Substitutions in a Nanobody Against the Bacterial Ribosomal Protein uL24

The target is the large ribosomal subunit protein uL24 from bacteria, and the binder is a nanobody of 117 residues.

Target sequence: MKVHKGDTVLVISGKDKGAKGKVLQAYPDRNRVLVEGVNRIKKHTAISTTQRGARSGGIVTQEAPIHVSNVMVVDSDGKPTRIGYRVDEETGKRVRISKRNGKDI

Starting binder sequence: QVQLQESGGGLVQAGGSLRLSCKASGIISSNYMVTWYRQAPGKERELVALIIEEDMEYTVDSVKGRFTISRDNVQNTVYLEMNNLKPEDTAVYYCNALNMETKEEYWGQGTQVTVSS

Predicted starting complex, target first:
């Protein structure tokens, strides 16, 4: 999967289109990513009646995973990009690059 | 309708381990997100870990490497394995189950974890 944990991504489709966020976790076998601030679901706490110094009840939000087809990686210039690869001459391994600016991701 | 019961809390010395269980009375299928939260006195309830299906898990950085969330669909139970416990882990731990299709949600009553130094 081209998108990795720690990447900054731009949401390009769906209800959160236009949002940017950091990838908190990647799930390659499911083609999904968990992105900070994206696809948030509201939860209502049941203990709102607790009175002894506890917080009053309210809404807790939690991100849920989204499909990687809904995001683009943001490169070093802060712009969305497609991902290319170069071979690192020292290791022989592929390194992700921004096809937009040619620099490493 | 799903009812959740947490168990496995208690008093433990720093460096010790506990395993929390969140057992559901109804079937929690793969469409459920199961989440552990904790709340220390005077603090806001905070996320600890979540799991969707058996392989989409997330654990917050403050407990990463010490806590592991797992799911047993046969037992209809989600576990939070807590190792190398610290006094700052002292809190009431709450289980939440959310059906991601219907948005129905359920909370447990909480289980106290107390870590003495």

The structures and effects described here were computed, not measured, and may not reflect real binding. Residues are numbered sequentially along each chain as shown, not by an antibody numbering scheme.

The first mutant combined T35D in CDR1 with E57I in CDR2, and it was predicted to bind much worse. A mutant replaced the parent sequence only if it was predicted to do better, so the parent stayed as it was. In the parent, Thr35 hydrogen-bonded to the target's Lys43, and the backbone of Glu57 hydrogen-bonded to the target's Tyr27. The model could not place the mutant reliably, so its new contacts are unknown. Aspartate should in principle suit a lysine, and a backbone bond need not depend on the side chain, so simple chemistry does not explain the loss, nor can it be assigned to either substitution.

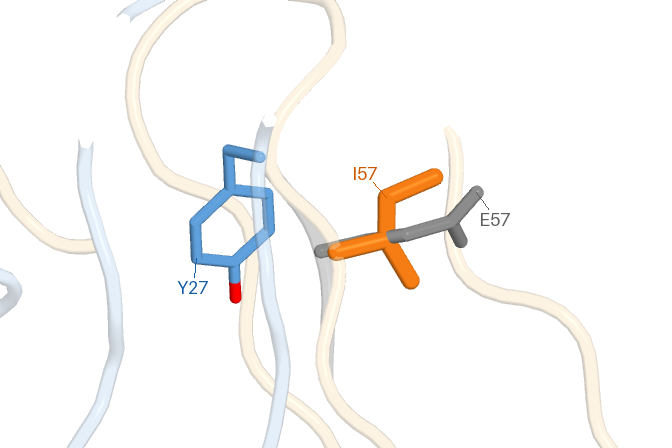
E57I, with the mutant laid onto the parent's pose: the old side chain is gray, the new one orange, and the target's Tyr27 blue. In every panel, a dashed line is a polar contact in that particular model; the text goes by what most predictions agree on, which may be fewer bonds.

The next mutant carried Y58G alone, in CDR2, and came out far behind in the prediction. Tyr58 had packed against Leu24 and Leu34, two strand residues of the target. Glycine has no side chain to cover them, which probably accounts for much of the loss, although the model settled on no dependable pose. The parent was kept.

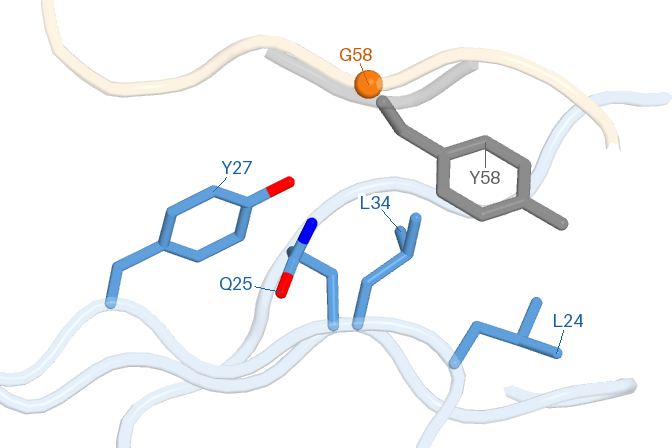
Y58G, laid onto the parent's pose, with target residues Leu24, Gln25, Tyr27 and Leu34.

D55W in CDR2 was then paired with K103I in CDR3, and the pair was predicted to strongly destabilize the complex. Asp55 had formed a salt bridge with the target's Arg30, while Lys103 had made only marginal contact with Ile41. Tryptophan is bulky and uncharged, so it could not replace that salt bridge, a likely part of the problem. No trustworthy pose emerged, and the share owed to K103I is unknown. The parent was unchanged.

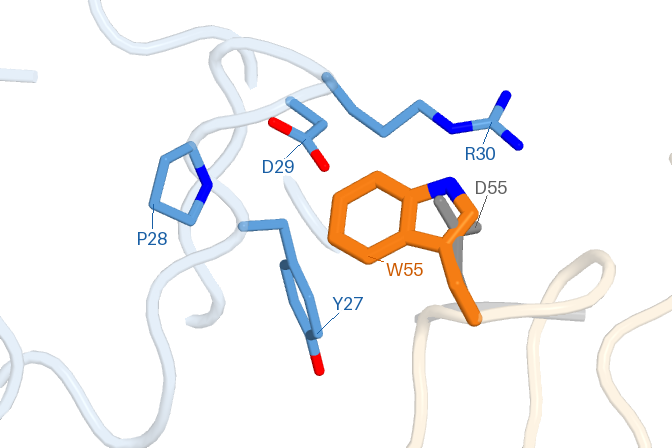
D55W, laid onto the parent's pose, with target residues Tyr27, Pro28, Asp29 and Arg30.

M56I and E57V, neighbors in CDR2, were tried together and predicted to be highly deleterious. Met56 had packed against Tyr27, Arg30 and Arg32 of the target, next to the backbone hydrogen bond from residue 57 to Tyr27. Both new side chains are branched close to the backbone, and that stiffer shape may have suited this stretch poorly. With no reliable pose, this remains a guess, and the two effects cannot be separated. The parent stood.

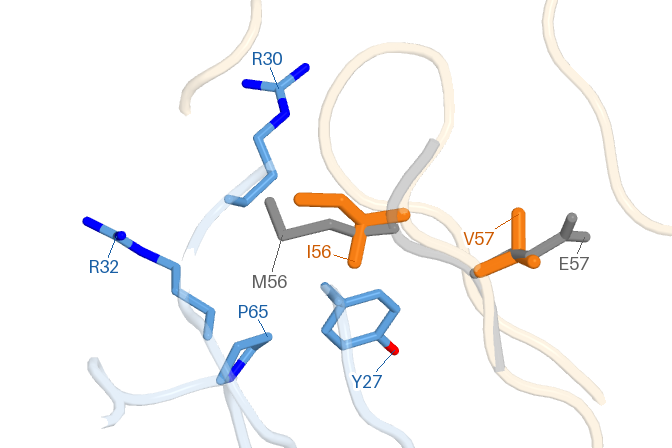
M56I and E57V, laid onto the parent's pose, with target residues Tyr27, Arg30, Arg32 and Pro65.

Another mutant joined M56L in CDR2 to K103G in CDR3, and it too was predicted to bind much worse. Leucine is greasy like methionine but shorter and branched, so it may have covered Tyr27, Arg30 and Arg32 less well. Glycine removed the side chain of Lys103, which had scarcely met Ile41, and may also have loosened the loop. The model gave no pose firm enough to decide between these, and the parent was retained.

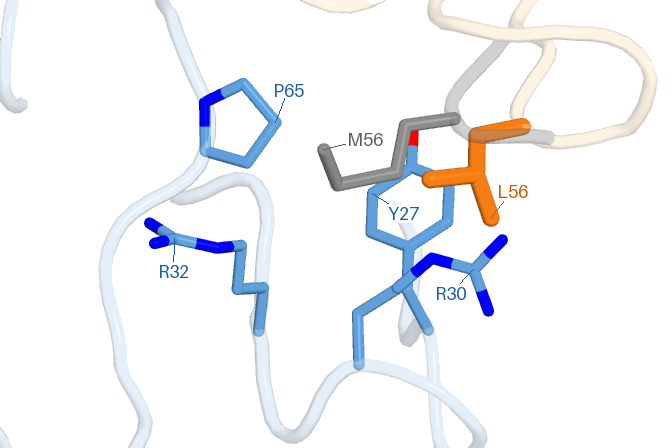
M56L, with target residues Tyr27, Arg30, Arg32 and Pro65.

N96D, a single substitution in CDR3, was predicted to be harmful. Asn96 had hydrogen-bonded to the target's Lys43 and packed against it. Asp96 kept the packing and exchanged the hydrogen bond for a salt bridge. On paper that looks like a gain, so the contacts do not explain the result; a new charge pair does not guarantee a better interface. The parent kept its asparagine.

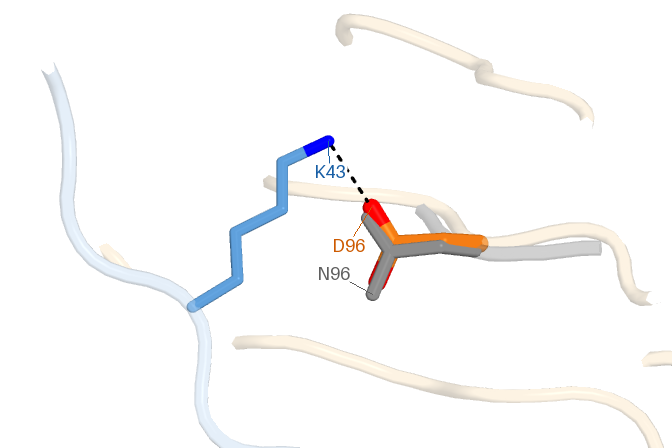
N96D, with the target's Lys43.

E105D, also in CDR3, was predicted to bind better. Glu105 had packed against Lys43 and hydrogen-bonded to both the backbone and the side chain of the target's His44. Asp105 kept the packing and the bond to the His44 backbone but lost the one to its side chain. Meanwhile the binder's Lys103 came to pack against Ile41, and its Trp107 against Lys43. The shorter acid, with the same charge, may have let the surfaces sit closer. E105D was carried forward into the parent sequence.

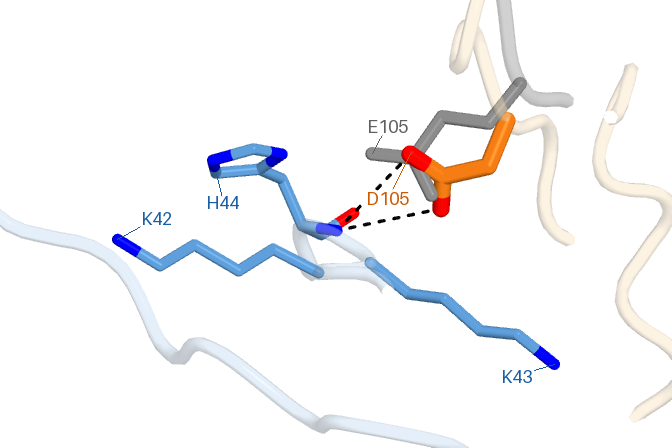
E105D, with target residues Lys42, Lys43 and His44.

On this new parent, T35D in CDR1 was combined with L98F in CDR3, and the mutant came out far behind. Thr35 had hydrogen-bonded to Lys43, and Leu98 had packed against Ile41 and Lys43. Phenylalanine is larger than leucine and may have crowded the site, but the pose was too uncertain to show it, and T35D could equally be to blame. The parent did not change.

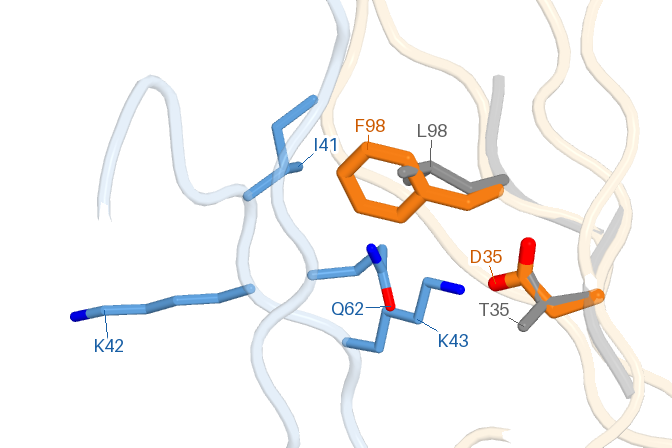
L98F and T35D, laid onto the parent's pose, with target residues Ile41, Lys42, Lys43 and Gln62.

L50F in CDR2 and L98M in CDR3 were introduced together and predicted to stabilize the complex. Leu50 had packed against the target's Gln62; Phe50 instead packed against Leu34 and Pro65, both nonpolar. Met98 kept its contact with Lys43 but gave up Ile41, which the binder's Met100 now covered. Some contacts were lost: Lys103 with Ile41, Asp105 with the His44 backbone, and Trp107 with Lys43. The greasier surroundings of residue 50 may have outweighed these, though the pair does not show which substitution helped. Both entered the parent sequence.

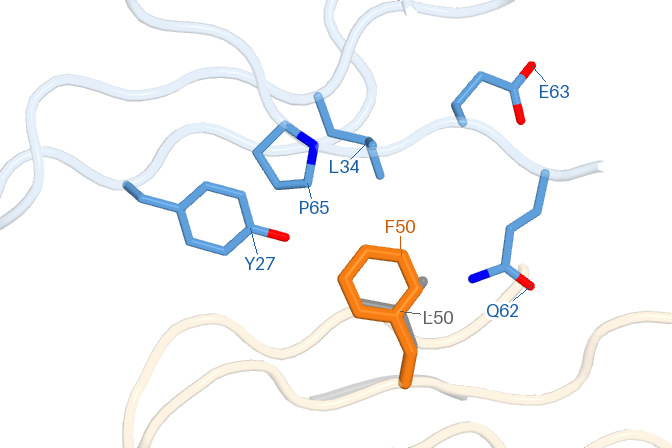
L50F, with target residues Tyr27, Leu34, Gln62, Glu63 and Pro65.

F50I then changed that CDR2 position alone, and it was predicted to be deleterious. Ile50 left Leu34 and Pro65 and packed against Gln62, much as the original leucine had. Isoleucine is smaller and not aromatic, so it probably could not span the same nonpolar patch. Because nothing else was altered, this loss belongs to residue 50. The parent kept Phe50.

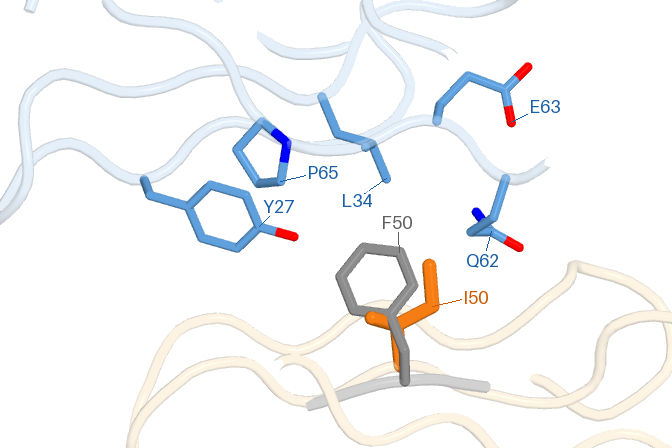
F50I, with target residues Tyr27, Leu34, Gln62, Glu63 and Pro65.

F50Y and Y58R, both in CDR2, were predicted to bind much worse as a pair. Tyr50 gained a hydrogen bond to the backbone of the target's Glu63 and still packed against Pro65, but it lost Leu34. Arg58 kept Leu34 and lost Leu24. The backbone of Glu57 gained a bond to Gln25, while Met33 lost Gln62 and Asp105 lost Lys43. Putting a charged side chain against leucines was probably costly, but the two effects are not separated. The parent was untouched.

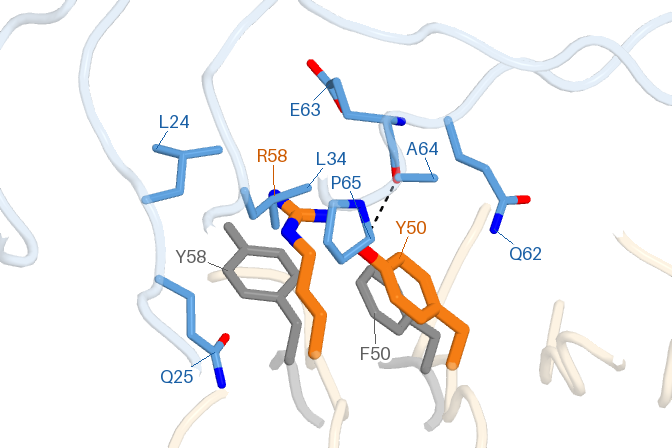
F50Y and Y58R, with target residues Leu24, Gln25, Leu34, Gln62, Glu63, Ala64 and Pro65.

M33I, in CDR1, was predicted to be about neutral. Met33 had packed against Ile41, Gln62 and Ala64; Ile33 kept only Ile41. Thr35, however, now hydrogen-bonded to Gln62 and packed against it, which may have balanced the loss. With no clear gain, methionine remained in the parent.

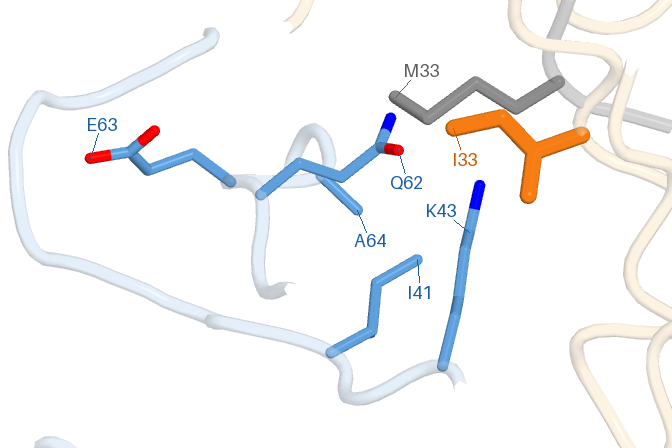
M33I, with target residues Ile41, Lys43, Gln62, Glu63 and Ala64.

D55N in CDR2 and N96L in CDR3 together came out far behind in the prediction. Asn55 replaced the salt bridge to Arg30 with an uncharged hydrogen bond. Leu96 could not hydrogen-bond to Lys43 and hardly met it. Around it, Thr35 and Tyr37 also lost their bonds to Lys43, while Thr35 turned to Gln62 and Arg45 gained packing on Val60. Weaker polar pairing at both sites probably contributed, in unknown shares. The parent was kept.

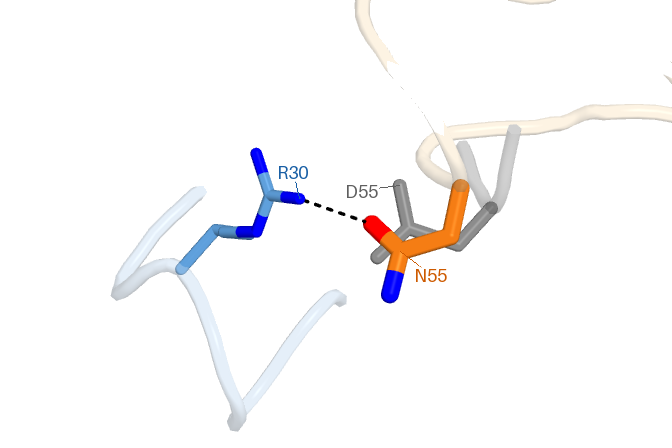
D55N, with the target's Arg30.

M33H in CDR1 with M56L in CDR2 was predicted to strongly destabilize the complex. His33 kept Ile41 and gained a hydrogen bond to Gln62 but lost Ala64. Leu56 still packed against Tyr27, Arg30 and Arg32, and Glu53 even gained a salt bridge with Arg32. These contacts do not explain so large a loss, and neither substitution can be singled out. The parent stayed the same.

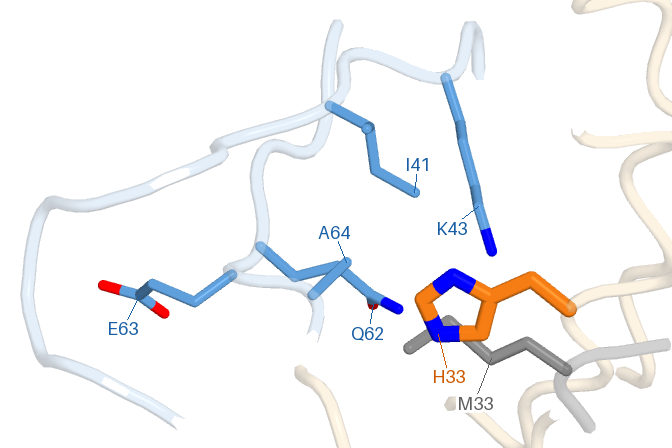
M33H, with target residues Ile41, Lys43, Gln62, Glu63 and Ala64.

M56Y, made alone, was predicted to be very harmful. Tyrosine is bulkier and more rigid than methionine, and may not have fitted among Tyr27, Arg30 and Arg32. The model offered no pose solid enough to confirm this. Met56 was retained.

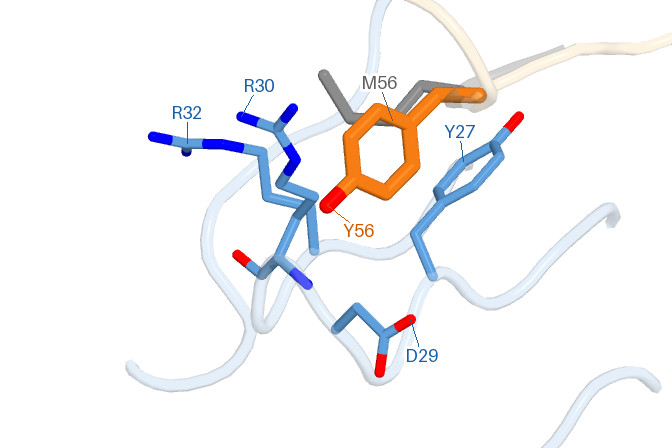
M56Y, laid onto the parent's pose, with target residues Tyr27, Asp29, Arg30 and Arg32.

F50Y and M56F, again both in CDR2, were predicted to bind far worse together. Tyrosine adds a polar hydroxyl where Phe50 had met Leu34 and Pro65, and phenylalanine puts a rigid ring where Met56 had been flexible. Either could have hurt, but without a dependable pose the cause stays open. The parent was unaltered.

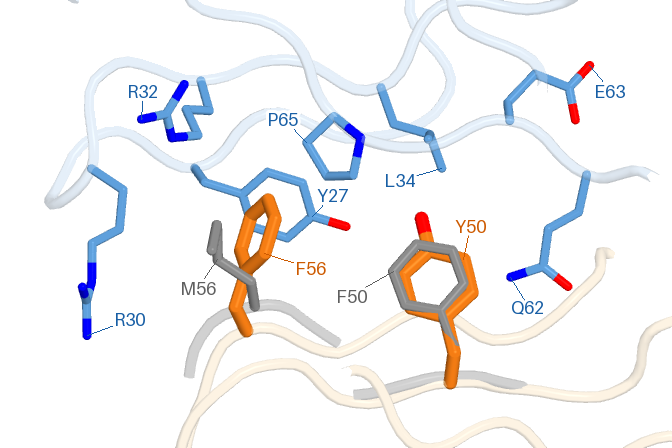
F50Y and M56F, laid onto the parent's pose, with target residues Tyr27, Arg30, Arg32, Leu34, Gln62, Glu63 and Pro65.

N96Y, a lone CDR3 substitution, was predicted to be highly deleterious. Tyr96 still packed against Lys43 but lost the hydrogen bond. Thr35 lost its bond to Lys43 too, Tyr37 its packing there, and Met100 its contact with Ile41. The larger side chain probably disturbed its neighbors. Asparagine remained.

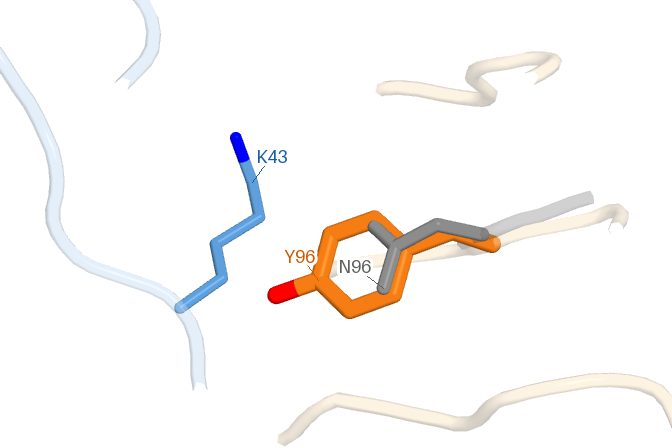
N96Y, with the target's Lys43.

M56A, also made alone, came out far behind. Ala56 reached only Tyr27, losing Arg30 and Arg32, and Met100 lost Ile41. Alanine is probably just too short to cover this patch. The parent kept its methionine.

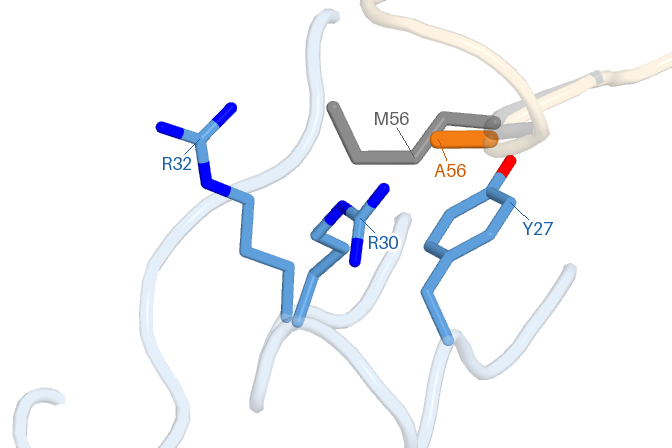
M56A, with target residues Tyr27, Arg30 and Arg32.

The best design was therefore the parent carrying E105D, L50F and L98M, predicted to bind far better than the starting sequence.

Final binder sequence: QVQLQESGGGLVQAGGSLRLSCKASGIISSNYMVTWYRQAPGKERELVAFIIEEDMEYTVDSVKGRFTISRDNVQNTVYLEMNNLKPEDTAVYYCNAMNMETKEDYWGQGTQVTVSS

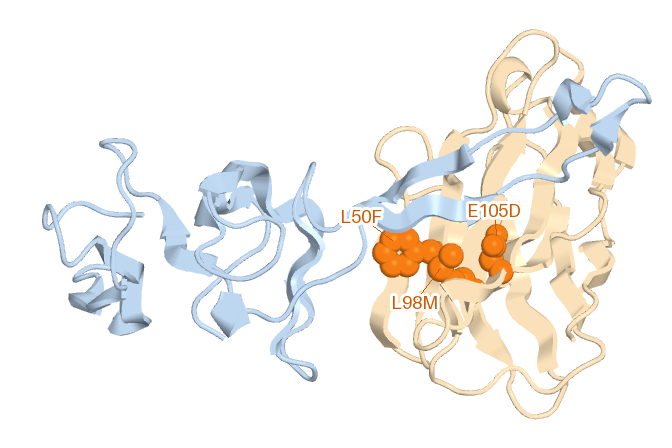
The whole final complex, with the target pale blue, the binder pale orange, and the side chains that differ from the start shown as orange spheres.

Taken together, the predictions favor a binder that meets two kinds of surface on this target. Around Leu24, Leu34 and Pro65 they favor aromatic side chains: Phe at 50, where Ile alone did worse and Tyr failed in two pairs, and Tyr at 58, where Gly alone failed badly and Arg failed in a pair. At 56, beside Tyr27 and the two arginines, they favor Met; Ala and Tyr each failed alone, and Leu, Ile and Phe failed in company.

Near the basic residues, they favor keeping Asp55 opposite Arg30, though both replacements were tested only in pairs. Opposite Lys43, they favor Asn at 96 over Asp, Tyr and, less certainly, Leu, and Thr at 35, where Asp failed in two pairs. Acid is not ruled out nearby, since Asp did better than Glu at 105. Position 33 tolerated Ile, and Met98 came in with a favorable pair but was never tested alone. What to avoid, then, is trimming or stiffening residue 56, placing charge against the leucines, and assuming that an added salt bridge or hydrogen bond must help.